Antibody Fv design against photosystem II extrinsic protein U

The target is photosystem II extrinsic protein U from Synechococcus elongatus.

Target sequence: LSLQSPLLAVAEAEIRNEADAQRIEAGGKLDLNNIGVRAFQQFPGMYPYLASKIVLGGPYDSVDDVLKLDLSDRQREVFEQYKENFTVTPPRDALNEGDDRINNGIYR

Starting Fv, with VH and VL each numbered sequentially: VH: EVQLVQSGAEVKKPGASVKVSCKASGYTFTDYSIHWVRQAPGQGLEWIGYILALIGIKTYRRKFQGRVTMTADTSTSTVYMELSSLRSEDTAVYYCARNLDLDSPVYGFAYWGQGTLVTVSS VL: DVQVTQSPSSLSASVGDRVTITCRSSQSITDEDGDNLLSWYLHKPGKAPQLLIYELSNRASGVPDRFSGSGSGTDFTLTISSLQPEDFATYYCQQDDGLSYTFGQGTKVEIK

Modelled complex:
């Protein structure tokens, strides 16, 4: 891989993206308390607005707690359509540090 | 009524930066994305990227990654687009635009600012 | 990633003519429900672009009935059924693949 300055920001984004991809490829569910917001791009209708509400409204104790957010009828319908793809685990500091969930360090 | 009002024209030298503002009114600022689109002389429209101020989501066209920065100030309902390392081919009219639909930023750009001419000359 | 090509690059027409502009994408651009993610804009020099059609065939507010959009798969058309003097402009299609927003290169419609 060709890397240039700023190397640290690129490396952090690549680490999060790799971890997210490994969970998806292994058939694992996306963890709403730790996954980056861009992971929701794979679900039509979720990115960027519904995904940002989900990330902003966390952490959650269960996937269904997302339905307690102030969602539009369309947003609720879209979430229900995909909710079997999601799970929750305790928030991890390493995955929630700084702006890492919002833009993965890719977009400034 | 929805309005997007942009800052005035700028003349810059190559290598400098420019920061264009887009002040929004007539709607809930954080509910919609603001996109930036430019048109160079004799060229078509070119999408640059967007910002959704709700939590600061930004998406930039890869061509501009590393040179463009978008920010939002919710207290003034203003989006800024900063383009650095300017070249003569960055001479263009820059527009801000808002998407049509509250629930999805993808339904086309219904509202446009008046445009800001940025001229890069040596 | 998805590329969009318009044709023709320009055309000459008279008031009253039926005008058809095509837009071809490099990939199918429908959402999960089969809804097409393609919009059409009108642009005149010195003015901001104006949204004409969104999601393939829906006319934006205030857009006259003479404008219609259609298509499927990778091939889309904008039709102006009876060209009016105010319709001489450059037209752009725009596709949204969920990740980027790409304009076609434009089609200039000129007075014959």

All structures and outcomes here are computed predictions, and none has been confirmed by experiment.

The first mutant carries VH I55F/S104W and VL E32A. The starting Fv cannot be placed reliably on the target, so the old residues have no assignable contacts. These edits are predicted to yield a binder about equivalent to the parent sequence, meaning the best design so far, which is kept. Two added aromatic rings and one less acid leave the placement unresolved.

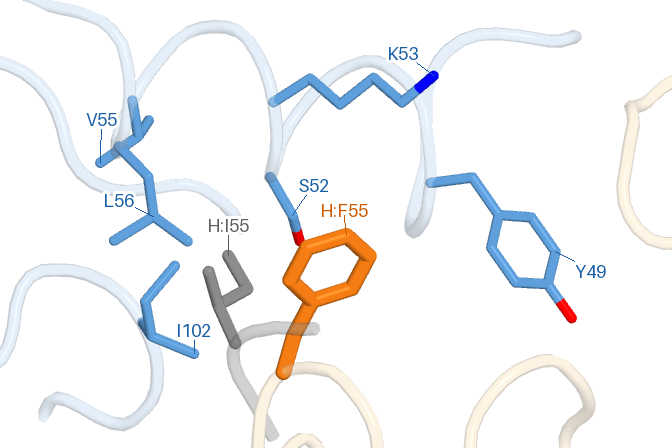
VH I55F near target Tyr49, Ser52, Leu56 and Ile102, with the old side chain gray, the new one orange and target residues blue. Throughout, dashed lines are the polar contacts of just the one model drawn; a bond that most other predictions lack is treated as absent in the text.

VH K58T/D103E with VL E32P removes two charges and lengthens an acid in CDR-H3, again at positions with no known partners. If these edits were made, predicted binding would probably be untouched. The Fv still has no settled position, and the edits are dropped.

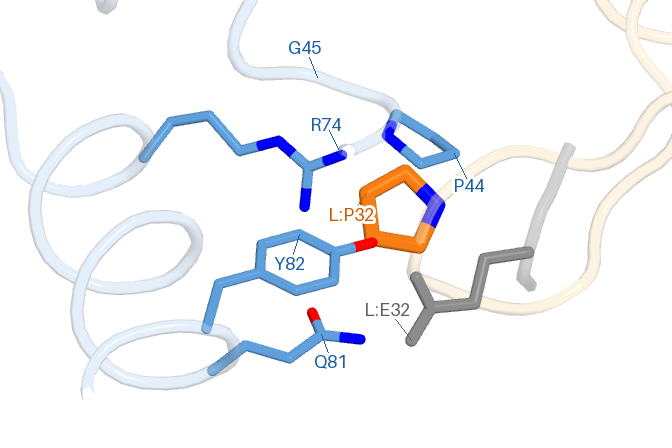
VL E32P with target Pro44, Arg74, Gln81 and Tyr82.

VH D31V/D103P/S104Y replaces two acids and a serine, all without defined contacts. The set seems to diminish predicted affinity and is discarded. No dependable structure emerges to explain why.

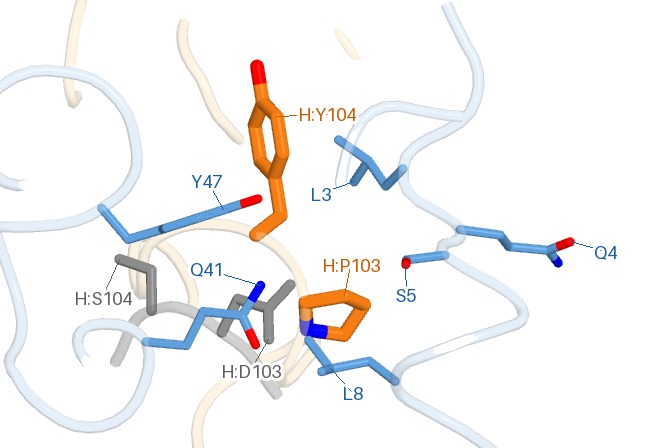
VH D103P/S104Y with target Leu3, Leu8, Gln41 and Tyr47, the old binder overlaid on the new pose.

VH L52F/S104P/P105F enlarges a CDR-H2 leucine and moves a CDR-H3 proline back one place, leaving a ring behind it. What the old residues touch is unknown. The computed binding call is a loss, so the parent sequence stays. The mutant's placement is too uncertain to suggest a cause.

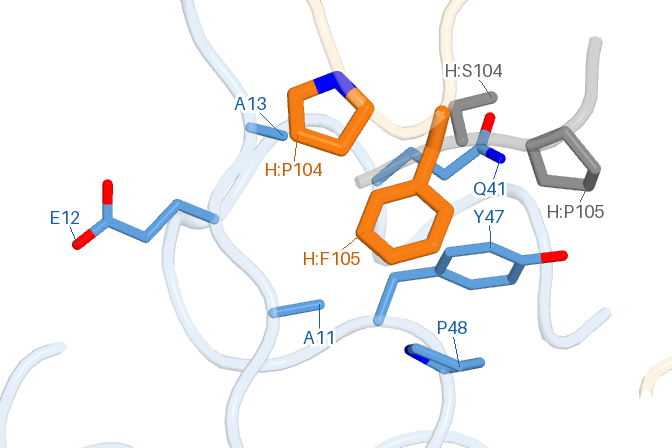
VH S104P/P105F with target Gln41, Tyr47 and Pro48, the old binder overlaid on the new pose.

VH L52F/D103E with VL D33N makes three conservative changes at residues lacking assigned partners. The combination is expected to strengthen the complex, and it becomes the parent sequence. A defined pose appears: VH Phe52 rests on target Pro48 and Tyr49, VH Glu103 lies against target Ser72 and Arg74, and VL Asn33 grazes target Arg74 and Glu77. A ring plausibly suits the proline and tyrosine surface, as an acid suits the arginine's surroundings. Both VH edits appear in earlier mutants that bring no gain, so the credit belongs to the set.

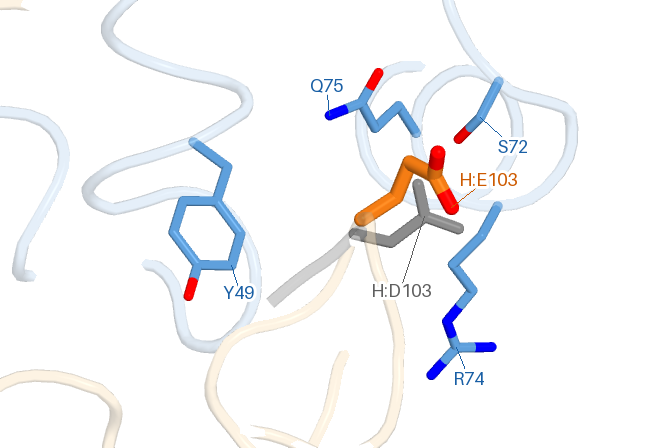
VH D103E with target Tyr49, Ser72, Arg74 and Gln75.

In VH D31S/L102T with VL D35I, both old VH residues brush target Tyr49, while VL Asp35 has no stable partner. Predicted binding after these edits: reduced, tentatively. VH Ser31 still brushes target Tyr49, VH Thr102 presses against it, and VL Ile35 skims target Pro44, Arg74 and Gln81. New hydrogen bonds form elsewhere, but VH Glu103 loses its packing with target Ser72, and VH Pro105 with target Pro48 and Tyr49. Those losses may outweigh the gains, and the mutant is dropped.

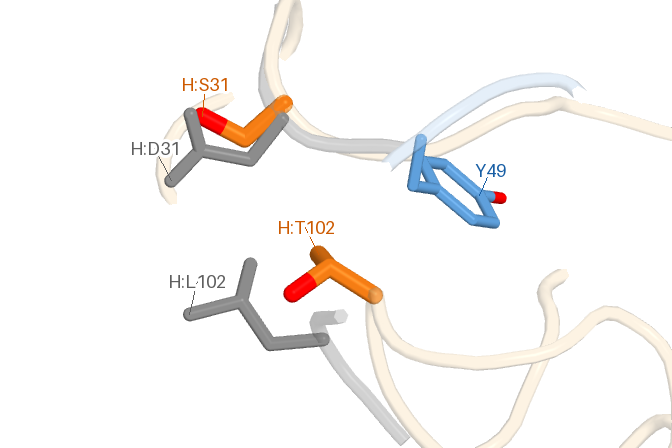
VH D31S/L102T with target Tyr49, the old binder overlaid on the new pose.

Next comes VH S33V with VL E32S/G98N. VH Ser33 has a backbone hydrogen bond to target Tyr49, and VL Gly98 grazes target Tyr47. VL Glu32 forms a salt bridge with target Arg74 and also meets target Val78 and Gln81. The edits yield a tighter binder in the prediction and are carried forward. VH Val33 keeps the backbone bond and adds packing against target Tyr49, as does VH Leu102. VL Ser32 hydrogen-bonds to target Tyr82, while VL Asn98 only grazes target Tyr47. Nonpolar cover on target Tyr49 may offset the lost salt bridge and VH Pro105 contacts, though no edit is isolated.

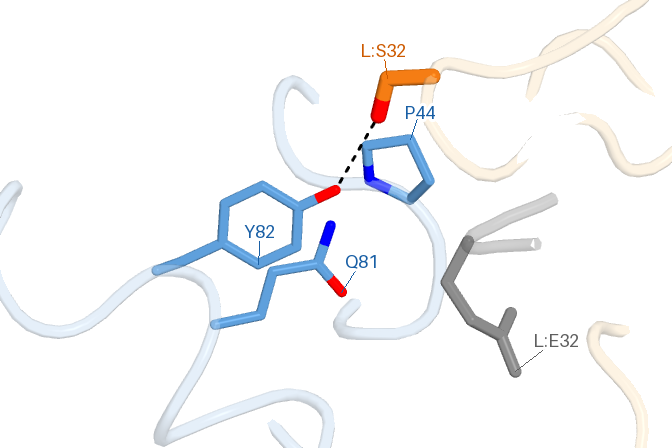
VL E32S with target Pro44, Gln81 and Tyr82, the old binder overlaid on the new pose.

VH N99E/L102T/S104P alters CDR-H3, where VH Asn99 brushes target Tyr49, VH Leu102 leans on it and VH Ser104 has no consistent contact. With these edits, modelled binding would probably be compromised, and they are not adopted. The Fv takes a different pose, with VH Glu99 salt-bridged to target Arg38, VH Thr102 against target Gln41 and Tyr47, and VH Pro104 free. The new charge pair apparently does not repay leaving the earlier arrangement.

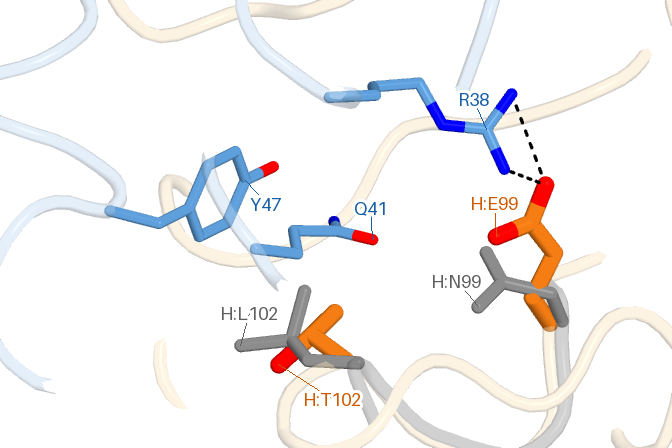
VH N99E/L102T with target Arg38, Gln41 and Tyr47, the old binder overlaid on the new pose.

In VH G56W/K58L/V106I, the old glycine has a backbone hydrogen bond to target Asn103, the lysine engages target Arg38, Asn103, Tyr107 and Arg108, and the valine has no regular partner. The edits seem to leave predicted affinity intact, and the parent sequence stands. In a shifted pose, VH Trp56 reaches target Ser2, Asn104 and Gly105, VH Leu58 meets target Gly105, and VH Ile106 remains unengaged. Packing on target Val37 and Gln41 is lost, suggesting an even trade.

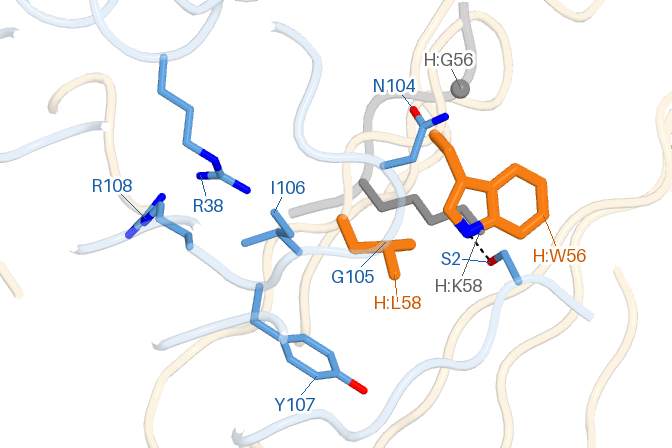
VH G56W/K58L with target Ser2, Arg38, Asn104, Gly105 and Tyr107.

VH I57W/N99V/E103T changes an isoleucine lying on target Val37 and Tyr47, an asparagine brushing target Tyr49 and a glutamate hydrogen-bonded to target Ser72. The predicted binding call is a large loss, and the mutant is rejected. No reliable pose survives. Tryptophan may be too bulky for the isoleucine's site, or threonine a poor substitute for the acid, but the effects cannot be separated.

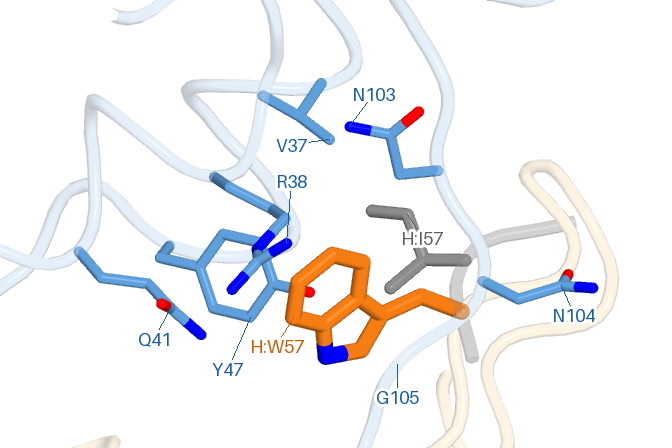
VH I57W with target Val37, Arg38, Gln41 and Tyr47.

VH V33A/I55L with VL N98G edits the valine on target Tyr49, the isoleucine among target Ser52, Leu56 and Ile102, and the asparagine grazing target Tyr47. This set is expected to weaken the complex and is not kept. The new residues retain much the same partners, but backbone hydrogen bonds from VH Gly56 to target Asn103 and from VH Lys58 to target Arg38 disappear as other contacts form. A smaller alanine and a more flexible glycine could loosen the fit, although the contacts do not settle this.

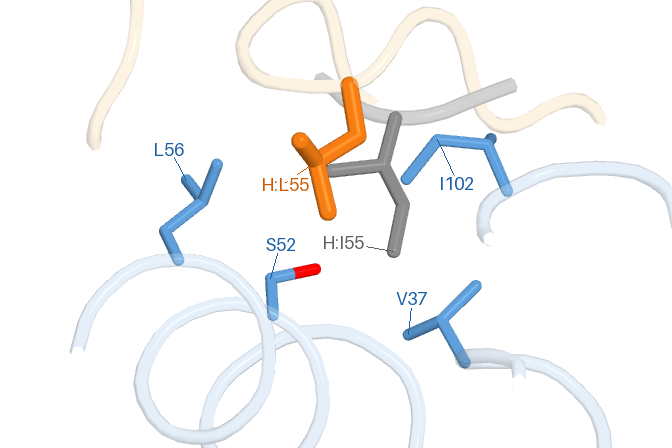
VH I55L with target Val37, Ser52, Leu56 and Ile102.

VH K58T/L102T/S104P replaces the lysine engaging target Arg38, Asn103, Tyr107 and Arg108, the leucine on target Tyr49 and an unengaged serine. The edits are predicted to yield a tighter binder, which becomes the parent sequence. VH Thr58 keeps only the backbone bond to target Arg38, VH Thr102 has no lasting contact, and VH Pro104 skims target Arg74. These sparser contacts do not explain the gain. Proline might steady CDR-H3, but the same two loop edits accompany a loss alongside VH N99E, so any benefit depends on context.

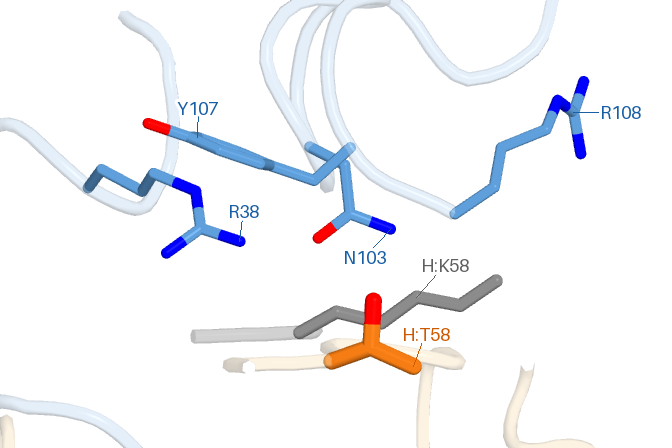
VH K58T with target Arg38, Asn103, Tyr107 and Arg108.

VH D31S/N99E with VL D35I changes two VH residues that lightly touch target Tyr49 and a VL residue with no stable partner. If these edits were made, predicted binding would probably be severely compromised, so the parent sequence is retained. The Fv can no longer be placed with confidence, which such faint original contacts do not account for.

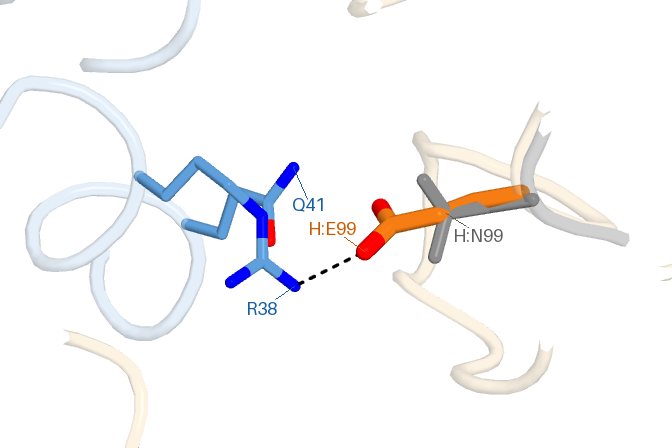
VH N99E with target Arg38 and Gln41, the old binder overlaid on the new pose.

A related mutant combines VH N99E/D101S with VL D35I. Of the old residues, only VH Asn99 touches the target, lightly at Tyr49. Modelled binding after these edits: unchanged, tentatively, and they are not carried forward. VH Glu99 hydrogen-bonds to target Tyr49 while VH Val106 loses its packing there, and the other new residues stay unengaged. The contrast with the preceding mutant suggests that losing VH Asp31 is costly, or that removing VH Asp101 offsets the added acid nearby.

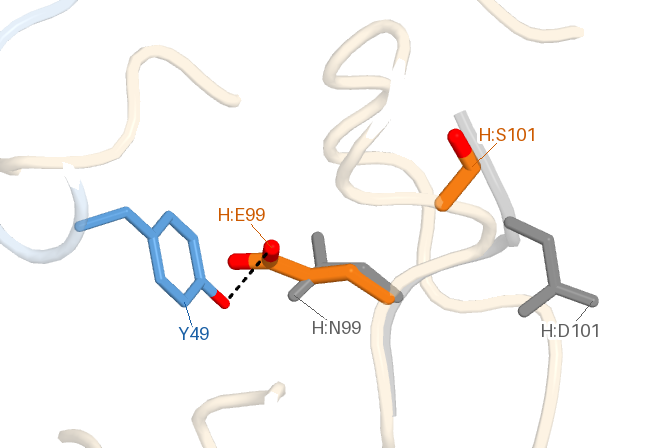
VH N99E/D101S with target Tyr49, the old binder overlaid on the new pose.

In VH D31F/I55W with VL S32V, the old aspartate brushes target Tyr49, the isoleucine sits against target Ser52, Leu56 and Ile102, and the serine grazes target Pro44. The edits seem to diminish predicted affinity sharply and are discarded. The pose becomes indeterminate. Crowding by tryptophan and removal of VH Asp31 are both plausible causes.

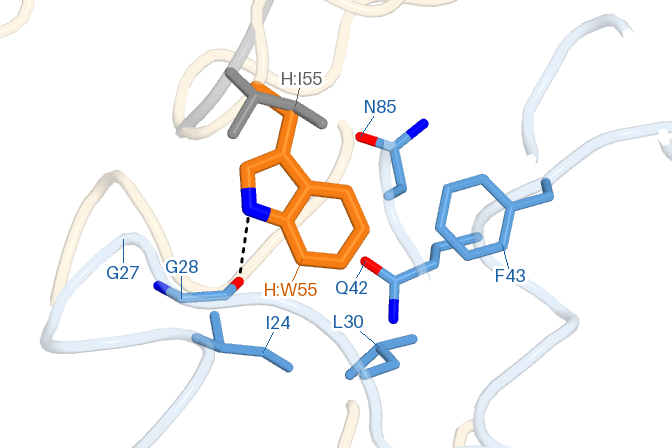
VH I55W with target Ile24, Leu30, Gln42 and Phe43, the old binder overlaid on the new pose.

VH I55L/T102L/E103D swaps that same isoleucine for its isomer, reverts an unengaged threonine and shortens the acid bonded to target Ser72. The computed binding call is no change, and the parent sequence stays. VH Leu55 still meets target Ser52, Leu56 and Ile102, VH Asp103 keeps the hydrogen bond, and VH Leu102 finds no steady partner. Preserved chemistry at both contact sites probably explains the tolerance.

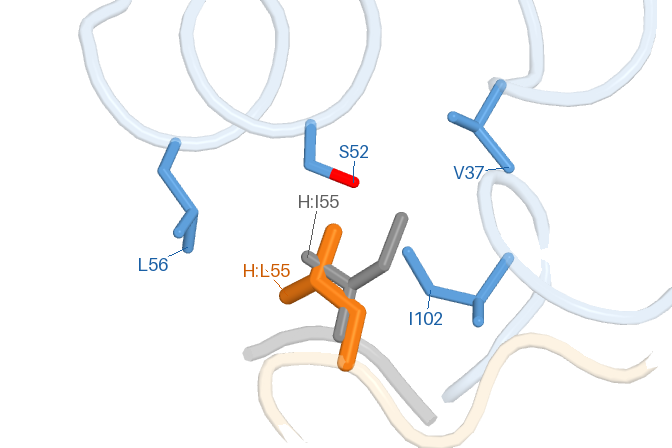
VH I55L beside target Val37, Ser52, Leu56 and Ile102.

VH I55F/I57H with VL N98M replaces two isoleucines that together cover target Val37, Tyr47, Ser52, Leu56 and Ile102, and an asparagine now hydrogen-bonded to the backbone of target Tyr47. The edits are expected to weaken the complex and are dropped. In a shifted pose, VH Phe55 adds target Val37, VH His57 hydrogen-bonds to target Tyr47 and the Ile102 backbone, and VL Met98 moves to target Pro44 and Arg108. VH Phe52 loses target Ser52, and VH Val106 loses target Tyr49. The new polar contacts may be poor compensation for disturbed packing.

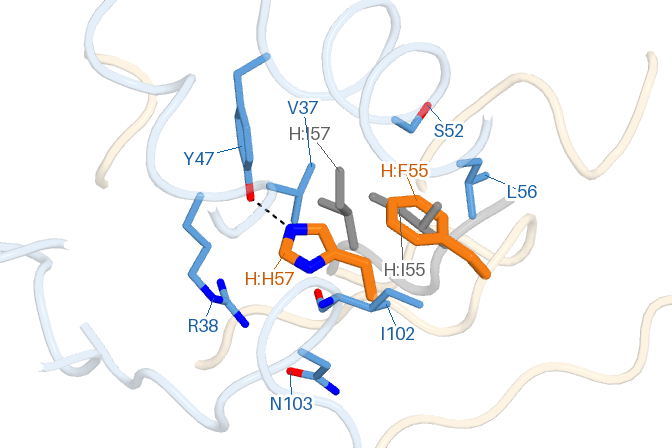
VH I55F/I57H with target Val37, Tyr47, Ser52, Leu56 and Ile102.

VH E103Q/P105L with VL L99Y alters the acid bonded to target Ser72, a proline holding target Tyr49 by packing and a backbone hydrogen bond, and a leucine against target Gln41 and Tyr47. The edits are predicted to yield a much looser binder and are rejected. No trustworthy pose remains. Lost charge, a slacker loop and the bulkier tyrosine could each contribute.

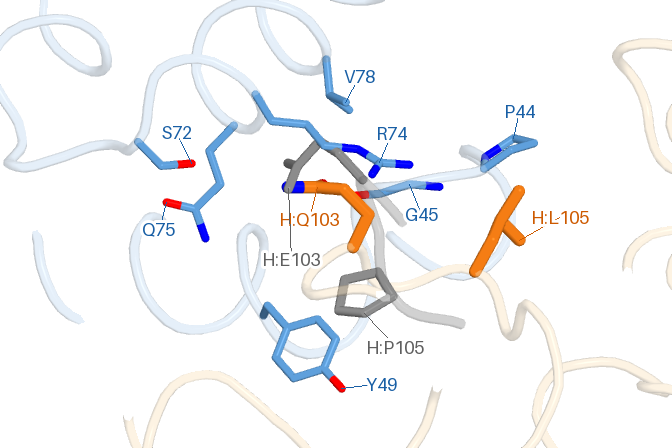
VH E103Q/P105L with target Tyr49, Ser72 and Arg74, the old binder overlaid on the new pose.

The best design carries VH S33V/L52F/K58T/L102T/D103E/S104P and VL E32S/D33N/G98N. It is predicted to bind far better than the starting Fv, with moderate confidence in the modelled interface.

Final sequence: VH: EVQLVQSGAEVKKPGASVKVSCKASGYTFTDYVIHWVRQAPGQGLEWIGYIFALIGITTYRRKFQGRVTMTADTSTSTVYMELSSLRSEDTAVYYCARNLDTEPPVYGFAYWGQGTLVTVSS VL: DVQVTQSPSSLSASVGDRVTITCRSSQSITDSNGDNLLSWYLHKPGKAPQLLIYELSNRASGVPDRFSGSGSGTDFTLTISSLQPEDFATYYCQQDDNLSYTFGQGTKVEIK

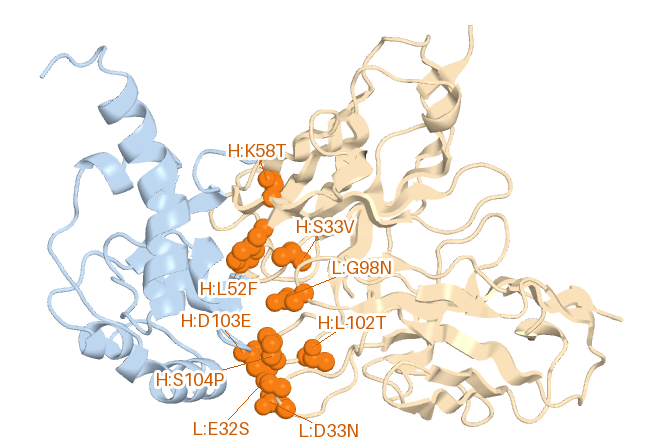
The whole final complex, with the target pale blue, the binder pale orange and side chains that differ from the start as orange spheres.

The predictions favor a binder that surrounds target Tyr47, Pro48 and Tyr49 with mostly nonpolar side chains: an aromatic ring at VH 52, valines at VH 33 and 106, proline at VH 105 and leucine at VL 99. Beside these, branched aliphatic residues at VH 54, 55 and 57 cover target Val37, Leu56 and Ile102. Polar support comes from an acid at VH 103 bonding to target Ser72, VL Asn98 bonding to the target Tyr47 backbone, and the backbone of VH Thr58 bonding to target Arg38. Framework VH Tyr60 and Gln65 meet target Arg108 and Tyr107, respectively.

Because the edits come in groups, the cautions are inferences. Once this pose is established, the predictions disfavor sets that put rings at VH 55, VH 57 or VL 99, neutralize VH 103 or replace VH Pro105. Every mutant lacking VH Asp31 also fares worse, despite that residue's slight contact. Modest edits that preserve the central packing are a better prospect than added bulk or extra contacts that move the pose.